# Side-chain choices for a minibinder against a DUF4376 protein

The binder covers a stretch of β-strands, plus the edge of a helix, on a bacterial DUF4376 domain-containing protein. This surface mixes tyrosines with small polar and charged side chains. Every structure and binding outcome described here is computed, not measured.

Target sequence: MAATWKIVELERNSKAPNKDGVIVAHWRVEDTEVVGTGDSAVTHYGSSYGTCSWTPDSTKEDYVKYADLTEEIVIGWVKASESISADDIEASIAAQIADSKAPKITTGVPWS

Starting minibinder, 93 residues: GLSEEEQYELNRERYTEKVERRMRQFFAFRRYVGEDHEMLQNFAQQAEQFSRNFYESKTLEDLNKSYRVFYFFMKELRERMKDQPGLEYYMGQ

Predicted structure:
Amino acid sequence: MAATWKIVELERNSKAPNKDGVIVAHWRVEDTEVVGTGDSAVTHYGSSYGTCSWTPDSTKEDYVKYADLTEEIVIGWVKASESISADDIEASIAAQIADSKAPKITTGVPWS
Amino acid sequence: GLSEEEQYELNRERYTEKVERRMRQFFAFRRYVGEDHEMLQNFAQQAEQFSRNFYESKTLEDLNKSYRVFYFFMKELRERMKDQPGLEYYMGQ
């Protein structure tokens, strides 16, 4: 099951030059796994939150106006960014779920 | 006008108050919900990392950027937890 990417927020220039050019995208990725059935089911979560930054350049042929942006377009920019590895992020999320299912450290006291 | 260093110190003082208040509210909310809530536990790890990034910022630019990351992460956390009892009481302000 593939992890789900979302764009949480965009920061864009408020003034010329490059008004409305996106400079930061805040992204989140998450995945879940349900173990067990019925009333005994447990949902395990993994997630990651980060940002990507760009310098907008409206002279580029592939420039996309802010009003034309979609979440899918921006997710594409994030996954293509050299500042992150989408594969490593998703692997980290899988590791979080695996640890949640089988924690290596248990805490508590036997007398409560 | 303020120098960049003076602006850094003003922003740091103001933002630190906001980050500390939000983290106290978040920990109180987490205690109310129960510390075995797996999604909230996952969010707590990220909240702590983003607060550390903020506290460790050395320039005005890094301070402002790290505060915005913390701010929008906490905003997303509240949205994801919007149906959880206690959220508005502990974190709605």

The binder meets the target with helices 2 and 3. Each round is compared with the parent sequence, meaning the best design so far, and substitutions carry forward only where stated.

## Along helices 2 and 3

Round 1 puts leucine in place of both Asn42 (helix 2) and Arg68 (helix 3), and the result is a large predicted loss. In the parent sequence, Asn42 hydrogen-bonds to target Ser47 and Gln96, while Arg68 forms a salt bridge with target Glu11. Leucine can do neither job, though the two effects cannot be separated here.

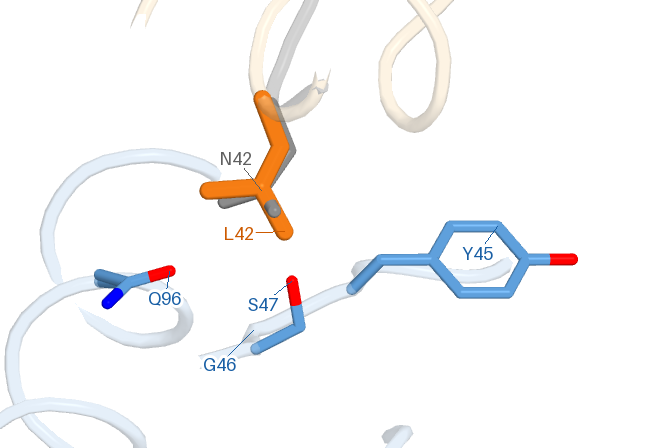
Leucine (orange) in place of Asn42 (gray), overlaid on the parent pose, with target Tyr45, Ser47 and Gln96 in blue. Dashes in these pictures mark polar contacts in a single prediction; some don't hold up in repeat predictions, and the text doesn't count them.

With leucine in place of Phe72 on helix 3, predicted affinity decreases sharply in round 2. The original ring rests against target Glu9 and His26, and the variant cannot be placed reliably. Leucine is still hydrophobic, so the ring's size or flat face probably matters.

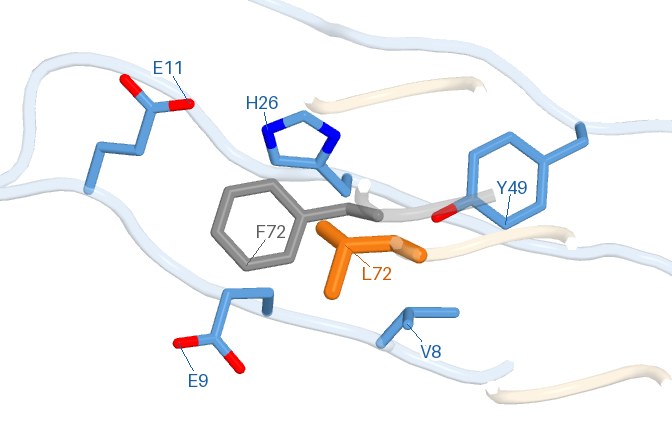
Leucine in place of Phe72, with target Glu9, Glu11 and His26.

Round 3 combines alanine in place of Val69 with histidine in place of Glu76, both on helix 3, and is much less likely to bind, by the model. Val69 only grazes target His26, Tyr49 and Thr51, whereas Glu76 lies against target Val8 and Arg28 and pairs with the arginine's charge. Losing that acid is a plausible cause, but the alanine may contribute.

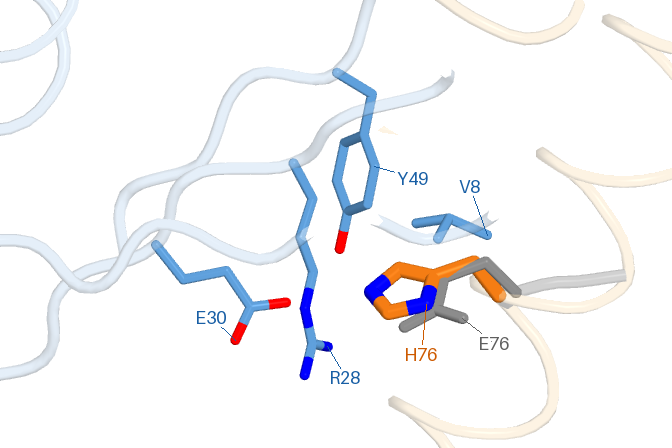
Histidine in place of Glu76, with target Val8 and Arg28.

Tryptophan in place of Gln46 (helix 2) and tyrosine in place of Val69 bring a large predicted loss in round 4. Gln46 hydrogen-bonds to target Ser47 and the backbone of target Tyr49. Two bulky rings may disrupt those bonds or crowd the strands, although there is no dependable pose to check.

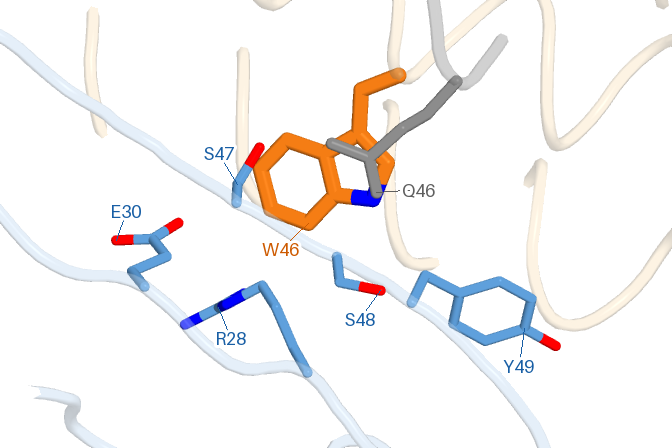
Tryptophan in place of Gln46, with target Ser47, Ser48 and Tyr49.

## The aromatic pair on helix 3

Round 5 tries histidine in place of Phe72, and predicted affinity decreases steeply. Histidine offers target Glu9 and His26 a flat ring, but a smaller and more polar one. Taken with the leucine result, this suggests that the site needs both breadth and a nonpolar surface.

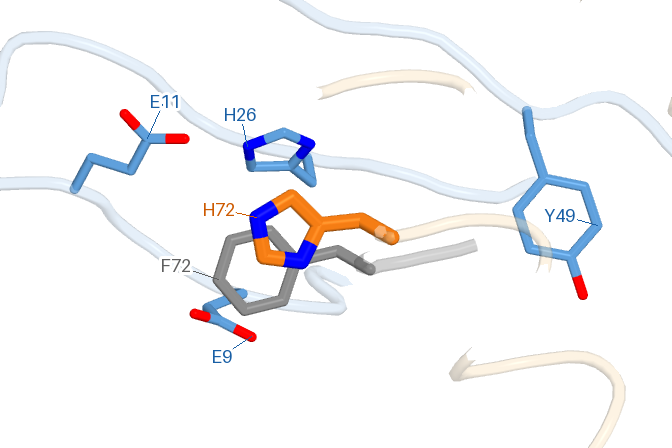
Histidine in place of Phe72, with target Glu9 and His26.

In round 6, tyrosine in place of both Phe72 and Phe73 gives a large predicted loss. Phe73 normally leans on target Tyr49, next to the contacts made by Phe72. Each ring gains only a hydroxyl, which could be costly if it lacks room or a hydrogen-bond partner. Either position could be responsible.

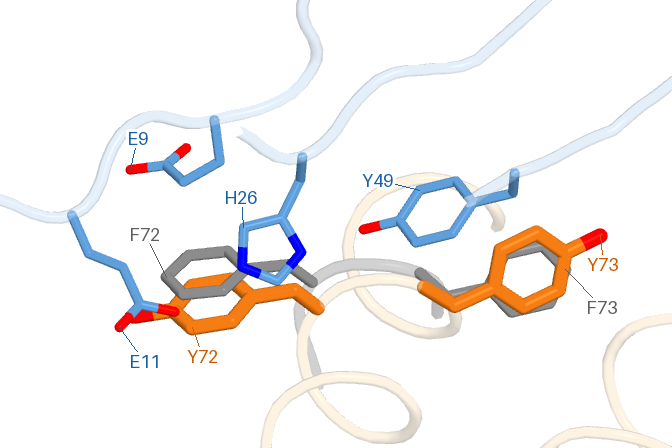
Tyrosines in place of Phe72 and Phe73, with target Glu9, His26 and Tyr49.

## Polar contacts with the target's helix and strands

Round 7 has leucine in place of Glu38 and aspartate in place of Asn42, both on helix 2, and predicted affinity decreases. Position 38 trades a hydrogen bond to target Ser100 for packing against target His44. Asp42 still bonds to target Ser47 but no longer to Gln96, perhaps because it lacks the amide's donor group.

Elsewhere, binder Val69 settles against target Tyr49 and binder Lys75 gains a salt bridge to target Glu9, while binder Gln46 loses its bond to the Tyr49 backbone. The new contacts apparently do not make up for the lost ones.

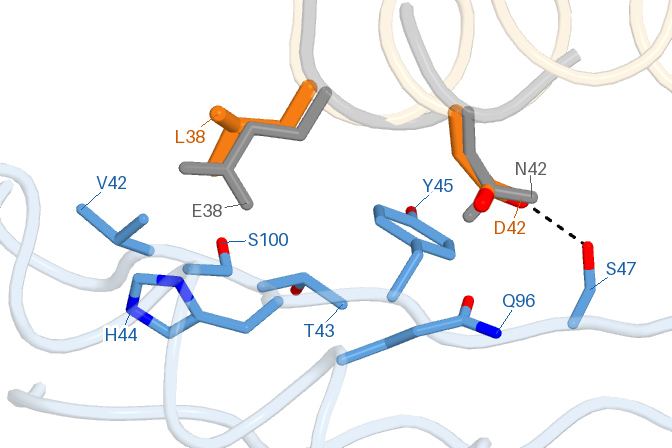
Aspartate in place of Asn42 and leucine in place of Glu38, with target His44, Ser47, Gln96 and Ser100.

Serine in place of Glu38 and histidine in place of Arg68 make the round 8 variant less likely to bind, by the model. Ser38 gives up the bond to target Ser100 and merely brushes target Thr43 and Tyr45. His68 skims target Glu11 and His26 without a salt bridge. Both replacements seem too short, and histidine is also mostly uncharged.

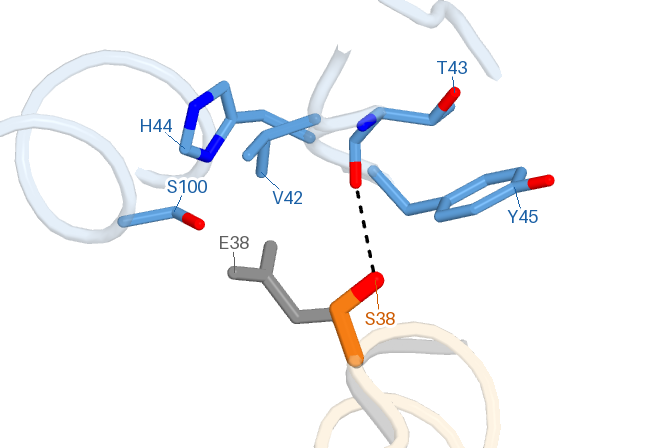
Serine in place of Glu38, with target Thr43, Tyr45 and Ser100.

## Around target Arg28 and the neighboring strand

Round 9 puts leucine in place of Arg80 on helix 3, for a predicted gain. Arg80 forms a salt bridge with target Glu30, but also presses its positive charge close to target Arg28. Leucine keeps the packing against Arg28, and relief from repulsion may outweigh the lost bridge. Binder Glu76 stops packing against Arg28 but remains paired with its charge. Leu80 joins the parent sequence.

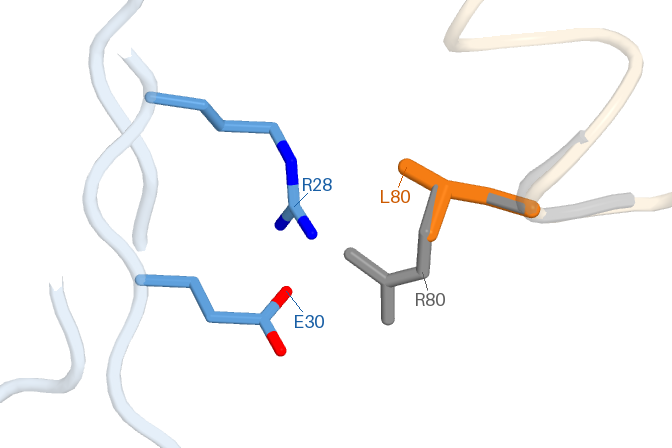
Leucine in place of Arg80, with target Arg28 and Glu30.

Aspartate in place of Glu76 produces a predicted loss in round 10. The shorter acid still touches target Val8 and bridges to target Arg28, and binder Lys75 even gains a salt bridge to target Glu9. The contacts do not explain this result.

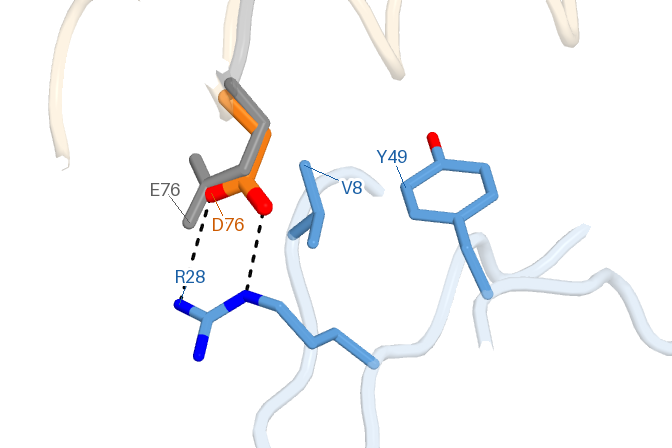
Aspartate in place of Glu76, with target Val8 and Arg28.

With glutamine in place of Leu80, round 11 is far less likely to bind, by the model. A polar amide replaces the hydrocarbon lying against target Arg28, and no convincing pose emerges. With these particular neighbors, leucine's nonpolar contact may be hard to replace.

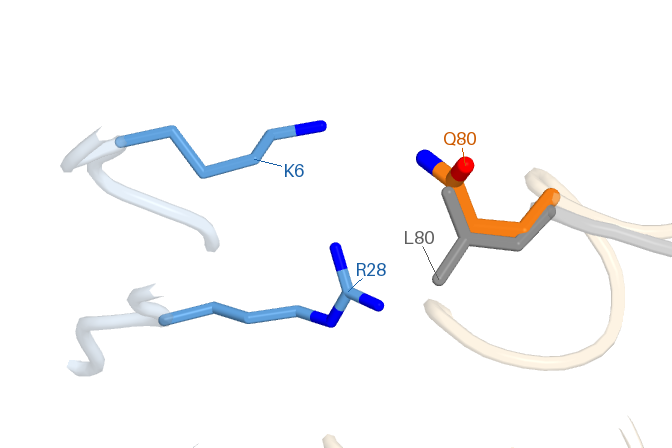
Glutamine in place of Leu80, with target Lys6 and Arg28.

Round 12 introduces arginine in place of Phe43 on helix 2, and the predicted loss is large. Phe43 makes only glancing contact with target Ser47, which hardly accounts for the effect. Possibly the new charge is poorly accommodated near target Arg28 in this parent sequence.

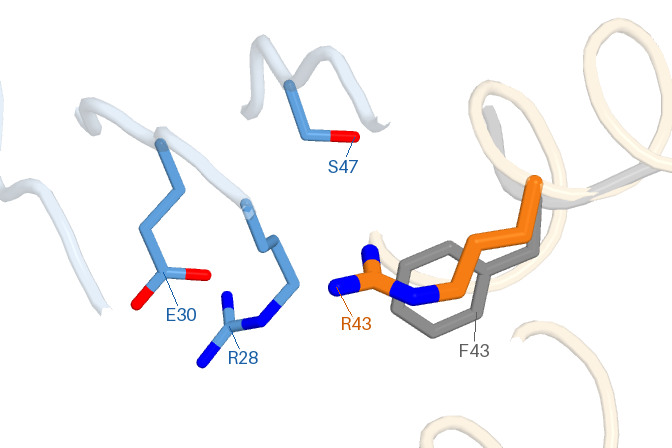
Arginine in place of Phe43, overlaid on the parent pose, with target Arg28, Glu30 and Ser47.

Round 13 pairs glutamine in place of Glu38 with aspartate in place of Glu76, and predicted affinity increases. Position 38 keeps its hydrogen bond to target Ser100, and position 76 keeps its contacts with target Val8 and Arg28. This variant differs from that of round 10 only by Gln38, so the glutamine helps, at least alongside Asp76. A neutral amide may make the same bond at a lower cost in shedding water. Both substitutions carry forward.

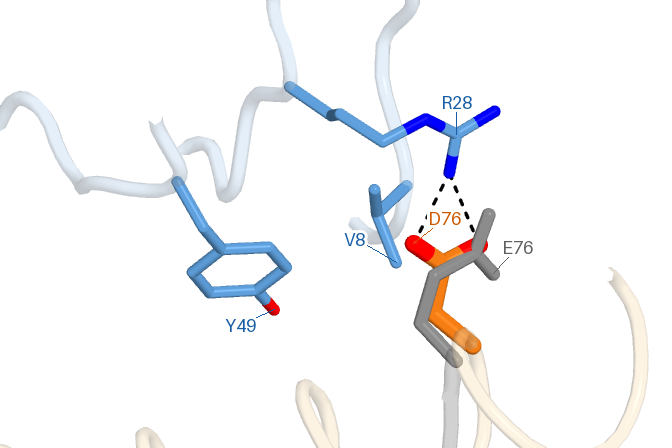
Aspartate in place of Glu76, with target Val8, Arg28 and Tyr49.

Valine in place of Phe50 (helix 2) and glycine in place of Asp76 lead to a large predicted loss in round 14. The first removes a ring that rests on target Tyr49, and the second removes the acid paired with target Arg28. Glycine also tends to weaken helices, so several causes are possible.

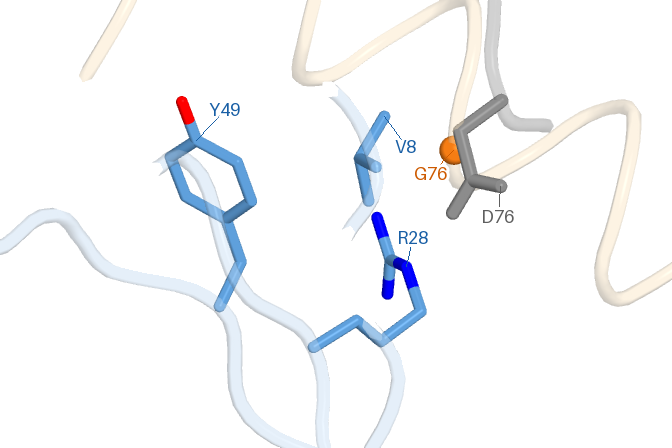
Glycine in place of Asp76, with target Val8 and Arg28.

In round 15, with arginine in place of Val69 and phenylalanine in place of Leu80, predicted affinity decreases greatly. Val69 sits just within reach of target His26, Tyr49 and Thr51, and Leu80 already touches target Arg28. Either larger side chain might overfill its space, but the variant's placement is too uncertain to tell.

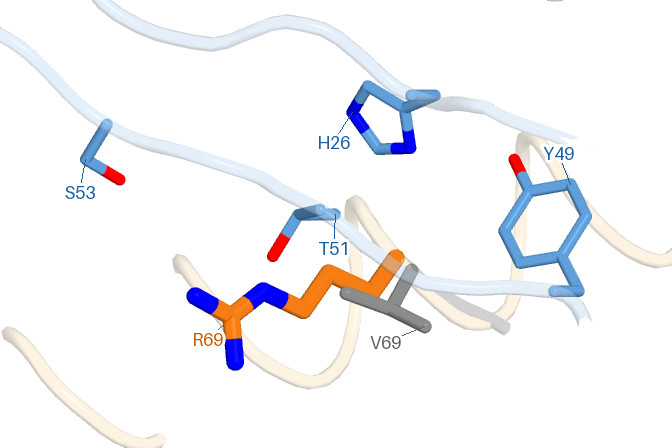
Arginine in place of Val69, overlaid on the parent pose, with target His26, Tyr49 and Thr51.

Round 16 combines arginine in place of Phe43 with glutamine in place of Leu80 and yields a predicted gain. In the current parent sequence, Phe43 lies against target Tyr45, and Arg43 keeps that contact despite approaching the like charge of target Arg28. Gln80 preserves leucine's packing against Arg28 and adds a hydrogen bond to target Glu30. Binder Asp76 now also packs against Arg28, and binder Gln46 shifts its backbone partner from target Tyr49 to Ser47.

Each substitution alone gives a large predicted loss, in rounds 11 and 12, so they may suit each other as a polar pair. However, the parent sequence has since acquired Gln38 and Asp76, which could also explain the reversal. Both substitutions are kept.

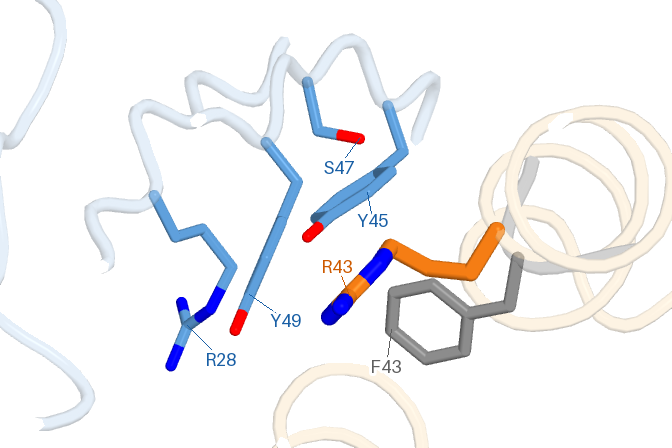
Arginine in place of Phe43, with target Arg28, Tyr45 and Ser47.

## The whole interface

The round 16 variant ranks best overall. It differs from the start by Gln38, Arg43, Asp76 and Gln80, shows a large predicted gain over it, and has a confidently modelled interface.

Final sequence: GLSEEEQYELNRERYTEKVERRMRQFFAFRRYVGEDHQMLQNRAQQAEQFSRNFYESKTLEDLNKSYRVFYFFMKDLREQMKDQPGLEYYMGQ

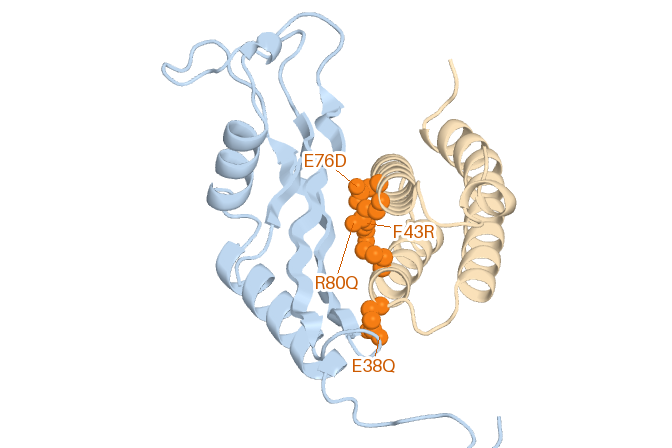
The final complex, with the target pale blue, the binder pale orange and side chains that differ from the start as orange spheres.

On helix 2, the predictions favor neutral amides at positions 38, 42 and 46, which together hydrogen-bond to target Ser100, Gln96, Ser47 and the Tyr45 backbone. Binder Met39, never varied, covers target Tyr45, while Phe50 and Phe73 meet target Tyr49. On helix 3, the clearest preference is phenylalanine at 72, against target Glu9 and His26.

The favored design also matches charges: binder Arg68 with target Glu11, binder Lys75 with target Glu9, and an acid at 76 with target Arg28. Position 80 does best uncharged, as leucine alongside Phe43 or as glutamine alongside Arg43, Gln38 and Asp76.

The predictions argue against shrinking Phe72 and against installing Arg43 or Gln80 alone. On the weaker evidence of paired substitutions, they also discourage bulk at 69, hydroxyls on the aromatic pair, and removal of the polar groups at 42, 46, 68 and 76. Around target Arg28, judge substitutions in combination, because the same side chain can accompany a predicted loss in one setting and a predicted gain in another.